The target was a cytosolic fatty-acid binding proteins domain-containing protein from the DPANN group.

Target sequence: MIYIIDSYAWVEYFLGSKKGEILKKLFLDSQNRFLTVECCLAEIKGWTLKNNQNFDEILKIIRANSTIMKIEEKDWISAAEHRFTQRKTQSDFGLIDAVLLTKQQALQCLIISRDKHFRGLKNVVFMG

Starting antibody Fv, numbered sequentially along its heavy (H:) and light (L:) chains: VH: EVTLKESGPALVKPTQTLTLTCTFSGFGGSPSDIQIGWIRQPPGKALEWLANILLFNVKMYNPSLKNRLTISKDTSKNQVVLTMTNMDPVDTATYYCARLVNNFGDVWGQGTMVTVSS VL: DIQMTQSPSSLSASVGDRVTITCLASEDVDDDLAWYQQKPGKAPKLLIYALDKLQSGVPSRFSGSGSGTDYTLTISSLQPEDFATYYCQQVEEDPHTFGGGTKVEIK

This is the structural model for those sequences.
Amino acid sequence: MIYIIDSYAWVEYFLGSKKGEILKKLFLDSQNRFLTVECCLAEIKGWTLKNNQNFDEILKIIRANSTIMKIEEKDWISAAEHRFTQRKTQSDFGLIDAVLLTKQQALQCLIISRDKHFRGLKNVVFMG
Amino acid sequence: EVTLKESGPALVKPTQTLTLTCTFSGFGGSPSDIQIGWIRQPPGKALEWLANILLFNVKMYNPSLKNRLTISKDTSKNQVVLTMTNMDPVDTATYYCARLVNNFGDVWGQGTMVTVSS
Amino acid sequence: DIQMTQSPSSLSASVGDRVTITCLASEDVDDDLAWYQQKPGKAPKLLIYALDKLQSGVPSRFSGSGSGTDYTLTISSLQPEDFATYYCQQVEEDPHTFGGGTKVEIK
């Protein structure tokens, strides 16, 4: 299976929470592949600054367990459509969340998230 | 079987820095993989969470104390060290370290009593 | 911060009694909840983790339950060795707050 790991899912894993155990378990299966969208690195950096964590150590773990995926111009443009649709029912649905949906659909893969914006969406492994 | 022992001074003067060491043994994995929390208990009062050190050197601090606390691992000595600056008589407590599994303390040390007085 | 309000603060019971201790969280803590037992002069001992999971070596008379903001530790048949103070703890978010404790005494 191919999984896109969002920033909330990464944070649960780093915090060692019970909710993060699903990601830990999925890492043990060598048939699984994991992707991190590059803009999620900015969100994770923000988390490390707020919580006095060492981003360089965190980044090593992210790179060891996933492939960092670039966001192309076409992806940003497609993400605007997804964001517009989602904001009809979730007024605070963010552009980064919409990029995750764009990549999920393009790759026909799963998203791992604890973000409530993804609760109940198709092809989401919700942590909770 | 994991065991933990806290060590440090029994008496500290106000404004001094407290250094506590949690020595662990019987941990079957790599020493760098141990997860340790520190909890204190003033005499006759409830438990208060202080700090955790987790996998990948991820650290969590009680926000009310975050500017006073520093936690680190010394894997070569099987130790986790907590420092607490600017000690005050209200910090008089028994200090515990605990091994964490999913943030739950499944094994605790005996605790060490720290008295802060002039 | 998530506040954990424990009740009662103390109770008296006889051997064989069913004892119920309650923890109210200021927010839903899902299953990120534990119960600890502490005897005088001793470190806390984990009884229940992840809401309702029994720690290894803990007698089956101990059970945890709850939903929303209401969490309960039950001792189905109190034994002499169960006279202690009991604490709940949430680990849903930092600070990982404890309840104020419930002292269980022999009647």
């Amino acid at each position: 299976m191919i999984y896109i790991i969002d920033s909330y899912a990464w944070v649960e894993y780093f915090l060692g929470s019970k909710k993060g155990e699903i990601l830990k378990k999925l890492f043990l299966d060598s048939q699984n592949r994991f992707l991190t969208v590059e803009c999620c690195l900015a969100e994770i950096k923000g988390w490390t600054l707020k919580n006095n964590q060492n981003f360089d150590e965190i980044l090593k773990i992210i790179r060891a367990n996933s492939t960092i995926m670039k966001i192309e111009e076409k992806d940003w443009i497609s993400a605007a459509e997804h964001r517009f649709t989602q904001r009809k029912t979730q007024s605070d649905f963010g552009l980064i969340d919409a990029v995750l949906l764009t990549k999920q659909q393009a790759l026909q893969c799963l998203i791992i998230s604890r973000d409530k914006h993804f609760r109940g969406l198709k092809n989401v492994v919700f942590m909770g | 079987e994991v065991t933990l022992k806290e060590s440090g001074p029994a008496l500290v003067k106000p404004t001094q820095t407290l250094t506590l060491t949690c020595t662990f043994s019987g941990f079957g994995g790599s020493p760098s993989d141990i997860q340790i929390g520190w909890i204190r208990q003033p005499p006759g009062k409830a438990l208060e969470w202080l700090a955790n050190i987790l996998l990948f050197n991820v650290k969590m601090y009680n926000p009310s104390l975050k500017n006073r606390l520093t936690i680190s691992k010394d894997t070569s000595k099987n130790q986790v060290v907590l420092t607490m600056t600017n000690m005050d008589p209200v910090d008089t407590a028994t200090y515990y370290c605990a091994r964490l599994v999913n943030n739950f303390g499944d094994v605790w040390g005996q605790g060490t009593m720290v008295t802060v007085s002039s | 911060d998530i506040q954990m309000t424990q009740s009662p603060s103390s109770l008296s019971a006889s051997v064989g009694d069913r004892v119920t201790i309650t923890c109210l969280a200021s927010e839903d803590v899902d299953d990120d909840l534990a119960w600890y037992q502490q005897k005088p002069g001793k470190a806390p001992k984990l009884l229940i983790y992840a809401l309702d999971k029994l720690q290894s070596g803990v007698p089956s008379r101990f059970s945890g339950s709850g939903s929303g903001t209401d969490y309960t530790l039950t001792i189905s048949s109190l034994q002499p060795e169960d006279f202690a103070t009991y604490y709940c703890q949430q680990v849903e978010e930092d600070p990982h707050t404890f309840g104020g404790g419930t002292k269980v005494e022999i009647k």

All structures and binding outcomes here were predicted by computer, and none was measured.

The first round changed H:Asn102 to Thr in CDR-H3, where the asparagine lay against target Ser17, Lys18 and Glu21. The mutation was predicted to boost binding, and this variant became the incumbent. Threonine touched the same three residues, while L:Asp31 lost its salt bridge to target Lys19, so the contacts did not explain the gain.

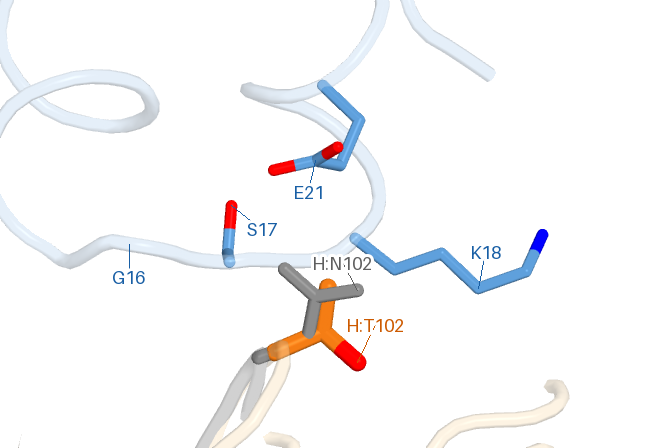
H:Asn102 (gray) to Thr (orange), with target Ser17, Lys18 and Glu21 in blue. Throughout, dashed lines are the polar contacts of just the one model drawn; the text follows the consensus of the predictions, so the two can differ.

Next door, H:Asn103 to His replaced a residue that hydrogen-bonded to the backbone of target Leu15. The predicted effect was negative, and asparagine stayed. The complex could not be modelled reliably, though a rigid ring may have fitted poorly where a small amide had reached the backbone.

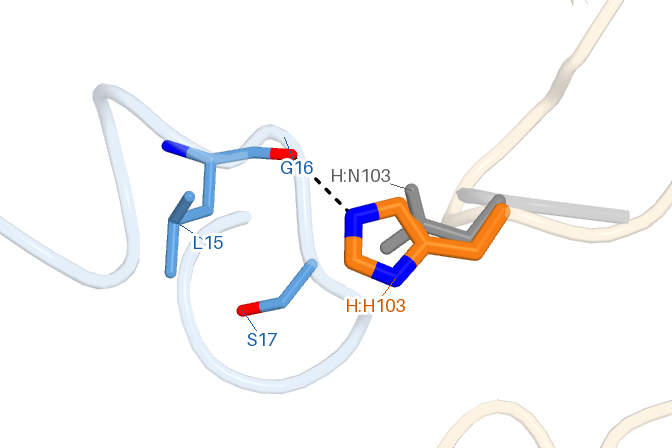
H:Asn103 to His, with target Leu15, Gly16 and Ser17.

Round three tried L:Glu92 to Trp in CDR-L3, where the glutamate formed salt bridges with target Lys19 and Arg114. It was predicted to be very damaging and was dropped. No dependable binding arrangement emerged. The bulky indole may have been hard to accommodate beside two basic side chains.

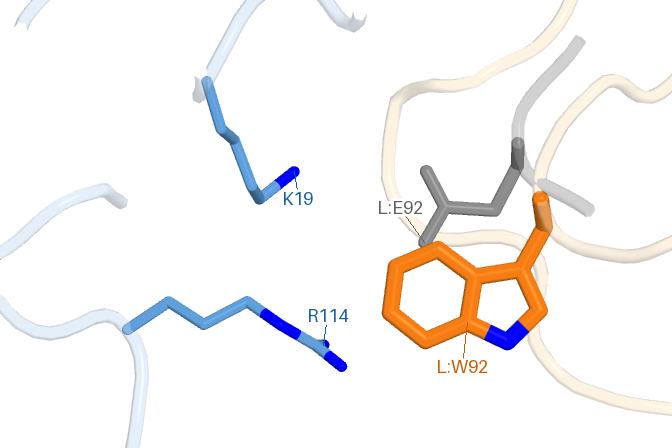
L:Glu92 to Trp, with target Lys19 and Arg114.

In CDR-H2, H:Leu55 to Arg altered a residue that only grazed target Phe14. This was expected to help and was carried forward. Arginine lay against target Tyr13 and Lys24, and the added contact from its longer side chain apparently outweighed any repulsion from the lysine's positive charge.

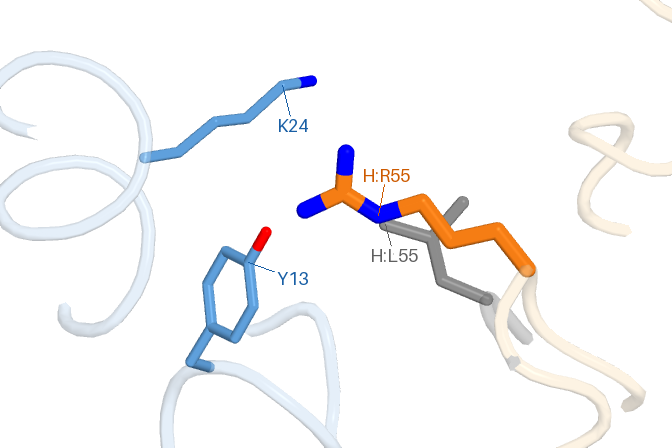
H:Leu55 to Arg, with target Tyr13 and Lys24.

Round five mutated H:Val58 to Glu in the same loop, where valine rested on target Phe14. A large predicted loss left the incumbent in place. The antibody could not be placed with confidence, but the cost of burying a carboxylate against an aromatic ring was a plausible cause.

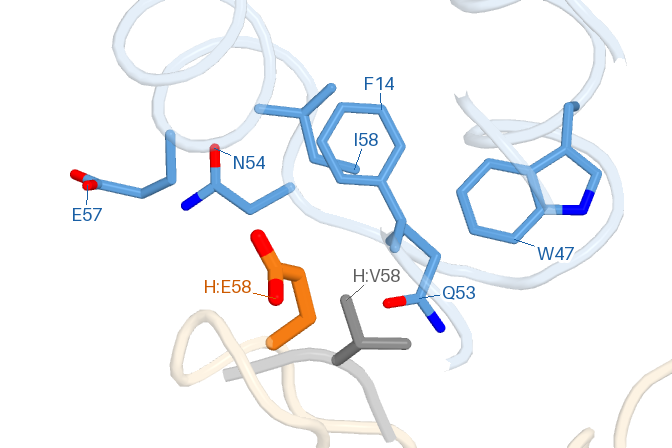
H:Val58 to Glu, with target Phe14, Trp47, Gln53 and Ile58.

In CDR-L1, L:Asp30 to Pro exchanged one of several acidic residues paired with target Lys19. Predicted binding was about the same, and the mutation was not adopted. Proline made no lasting contact with the target, suggesting that this salt bridge was dispensable while other acids remained nearby.

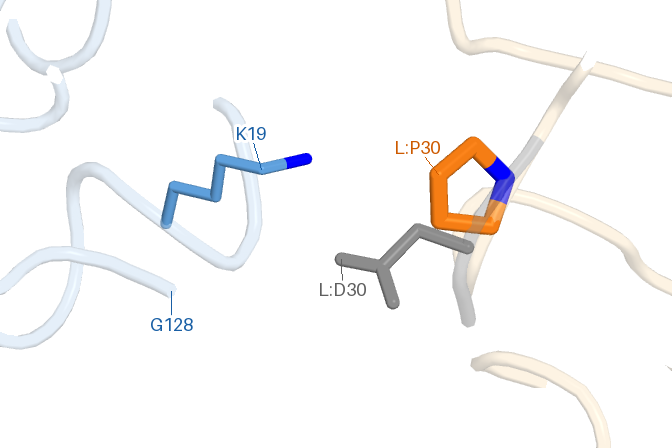
L:Asp30 to Pro, with target Lys19 and Gly128.

Round seven changed H:Asn103 to Trp, revisiting the residue bonded to the backbone of target Leu15. The mutation was predicted to diminish binding and was set aside. Tryptophan kept that hydrogen bond and touched target Leu15, Gly16 and Ser17, but L:Asp30, L:Asp32 and L:Glu92 all lost their bridges to target Lys19. Making room for the ring may have shifted the light chain away from the lysine.

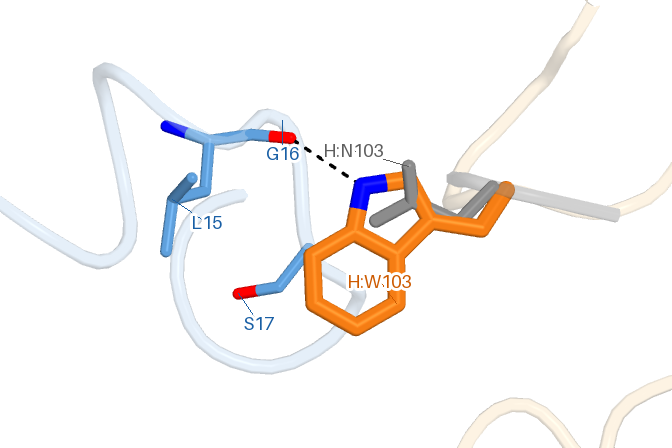
H:Asn103 to Trp, with target Leu15, Gly16 and Ser17.

H:Phe56 to Asn replaced a CDR-H2 ring nestled among target Tyr13, Phe14 and Ile61. The predicted effect was strongly negative, so phenylalanine remained. Asparagine still touched Phe14 and Ile61 and hydrogen-bonded to the Phe14 backbone, but no longer reached Tyr13. The bridges from L:Asp32 and L:Glu92 to target Lys19 also disappeared. A small polar group probably covered this hydrophobic patch poorly.

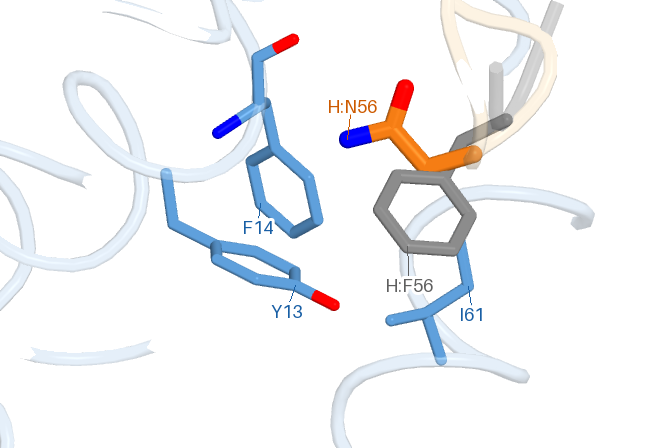
H:Phe56 to Asn, with target Tyr13, Phe14 and Ile61.

Round nine took H:Thr102 to His, at the position touching target Ser17, Lys18 and Glu21. The predicted effect was neutral, and threonine was retained. Histidine kept all three contacts and added a hydrogen bond to Glu21, while L:Asp31 stopped packing against Lys18. The two changes may have offset each other.

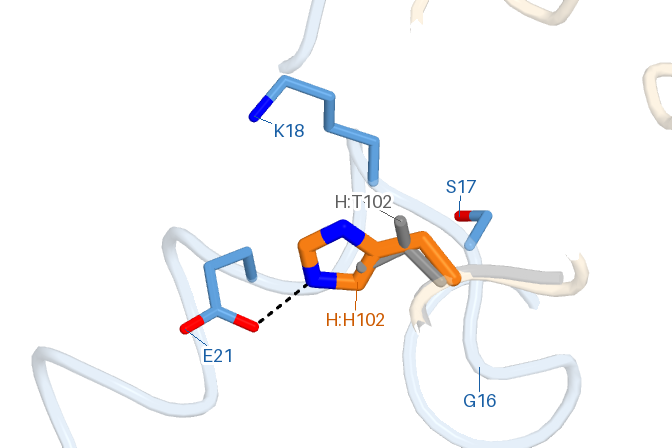
H:Thr102 to His, with target Ser17, Lys18 and Glu21.

L:Asp32 to Gly addressed another CDR-L1 salt bridge to target Lys19. It was predicted to be tolerated, without displacing the incumbent. Glycine had no consistent target contact. As at L:Asp30, the neighbouring acids probably compensated.

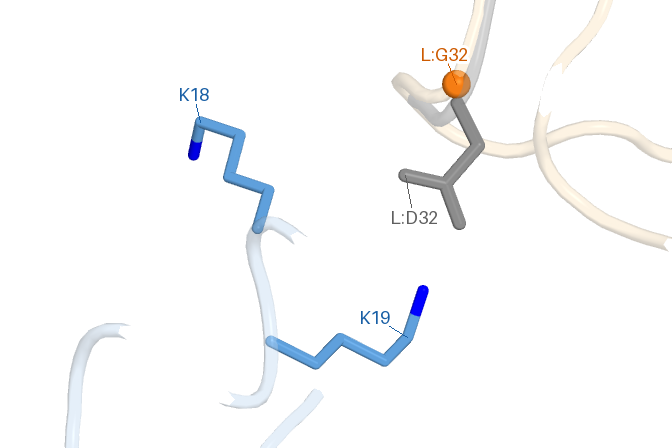
L:Asp32 to Gly, with target Lys18 and Lys19.

Round eleven changed H:Arg55 to Pro, where arginine lay along target Tyr13 and Lys24. This was expected to hurt badly, and arginine was kept. Proline held no stable contact with the target, and L:Glu92 lost its bridge to target Lys19. Since leucine had also made little contact here, proline's restricted backbone may have done extra harm by distorting the loop beside H:Phe56.

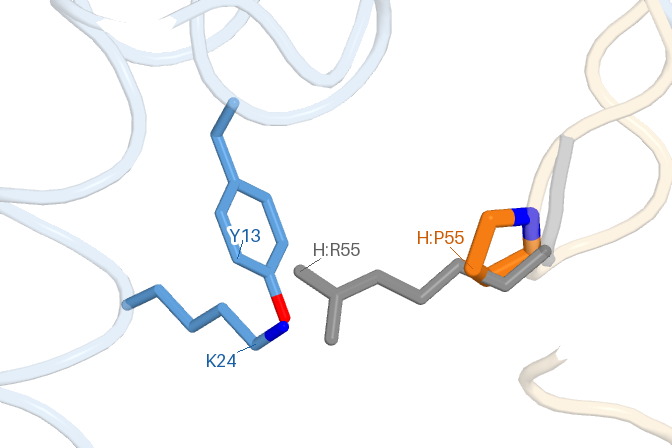
H:Arg55 to Pro, with target Tyr13 and Lys24.

H:Val58 to His offered a second substitute for the valine against target Phe14. It was predicted to diminish binding sharply and was discarded. There was no trustworthy structure to inspect. Together with the glutamate result, this suggested a site unsuited to larger, more polar side chains.

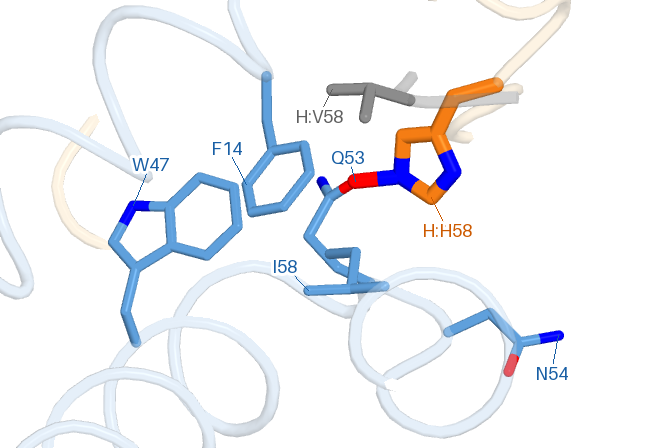
H:Val58 to His, with target Phe14, Trp47, Gln53 and Ile58.

In round thirteen, L:Glu92 to Gln put an amide in place of the carboxylate that bridged target Lys19 and Arg114. Predicted binding hardly moved, and the incumbent stood. Glutamine formed no persistent contact, and L:Asp32 also lost its bridge to Lys19. The earlier predicted loss with tryptophan therefore probably owed more to bulk than to the missing charge.

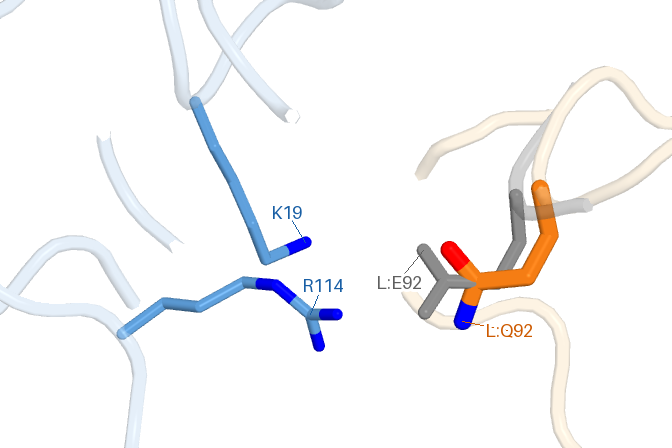
L:Glu92 to Gln, with target Lys19 and Arg114.

H:Leu54 to Lys changed a CDR-H2 residue that leaned on target Leu15. The mutation was predicted to make little difference and was not taken up. Lysine traded that packing for a hydrogen bond to the Leu15 backbone, while H:Asn103 lost its own. One backbone bond may have stood in for the other.

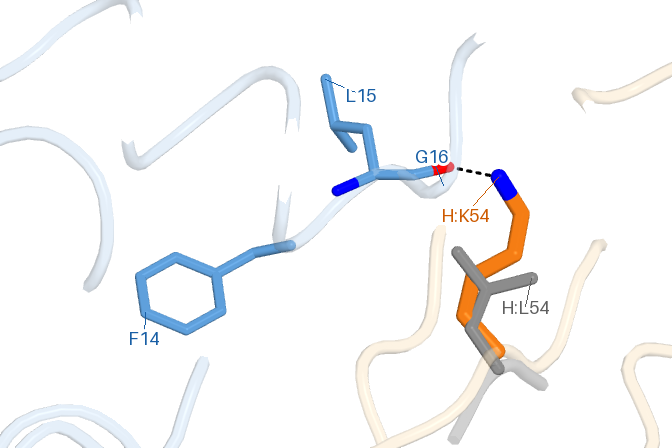
H:Leu54 to Lys, with target Phe14, Leu15 and Gly16.

Round fifteen mutated L:Asp94 to Tyr, at a CDR-L3 position with no regular target contact. It was predicted to be advantageous and joined the incumbent. Tyrosine settled against target Leu15, and H:Met60 gained a contact with target Asn51, although L:Asp31 ceased packing against target Lys18. The ring probably covered nonpolar surface that the short, charged aspartate could not use.

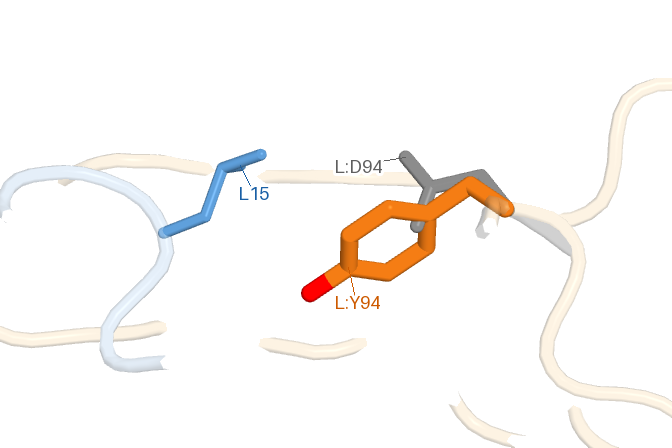
L:Asp94 to Tyr, with target Leu15.

H:Phe56 to Val returned to the ring among target Tyr13, Phe14 and Ile61. The result was a predicted loss, and the incumbent was unchanged. Valine touched target Phe14, Ile58 and Ile61, while H:Arg55 gained packing and a backbone hydrogen bond with target Tyr13. L:Asp30 and L:Asp32 lost their bridges to target Lys19, as did L:Glu92 to target Arg114. A smaller hydrophobic side chain seemed to replace the ring only in part.

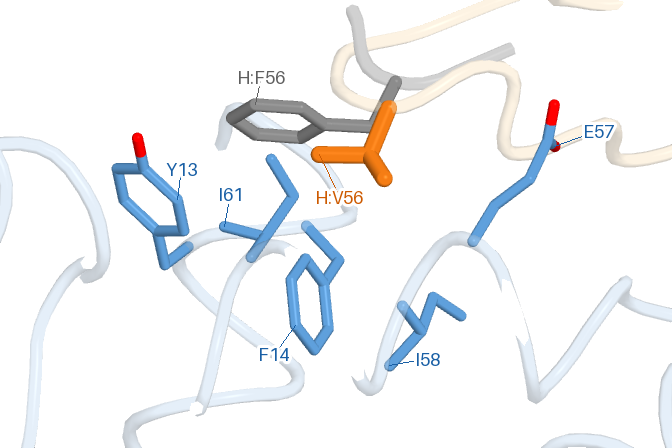
H:Phe56 to Val, with target Tyr13, Phe14, Ile58 and Ile61.

The best design combined H:Asn102 to Thr, H:Leu55 to Arg and L:Asp94 to Tyr, for a large predicted gain over the start and a confidently modelled interface.

Final sequence: VH: EVTLKESGPALVKPTQTLTLTCTFSGFGGSPSDIQIGWIRQPPGKALEWLANILRFNVKMYNPSLKNRLTISKDTSKNQVVLTMTNMDPVDTATYYCARLVTNFGDVWGQGTMVTVSS VL: DIQMTQSPSSLSASVGDRVTITCLASEDVDDDLAWYQQKPGKAPKLLIYALDKLQSGVPSRFSGSGSGTDYTLTISSLQPEDFATYYCQQVEEYPHTFGGGTKVEIK

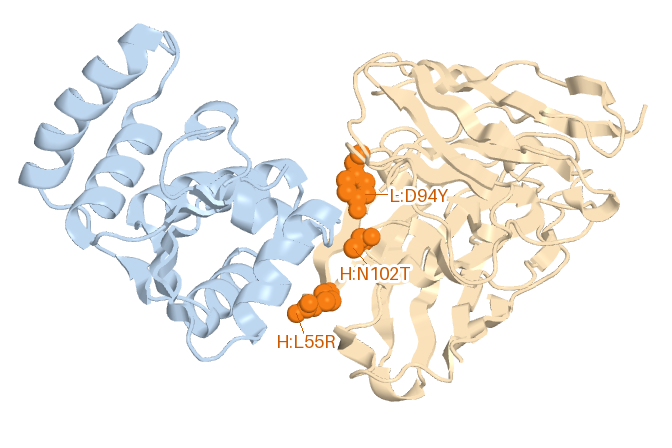
The final complex, with the target pale blue, the binder pale orange and the side chains that differ from the start as orange spheres.

Overall, the predictions favored hydrophobic coverage of the target's helical patch of Tyr13, Phe14, Leu15 and Ile61. That meant an aromatic ring at H:Phe56, a small nonpolar residue at H:Val58 and a ring reaching target Leu15 from L:Tyr94. Around the patch, they preferred the long H:Arg55, which hydrogen-bonded to target Tyr13 in the final model, and the compact amide of H:Asn103 at the target's Leu15 backbone. Threonine or histidine suited H:102, against target Ser17, Lys18 and Glu21.

Acidic light-chain residues faced target Lys18, Lys19 and Arg114, but L:Asp30, L:Asp32 and L:Glu92 could each give up their charge singly with little predicted effect. The predictions argued against the polar replacements tried at H:56 and H:58, a smaller side chain at H:56, proline at H:55, rings at H:103 and tryptophan at L:92.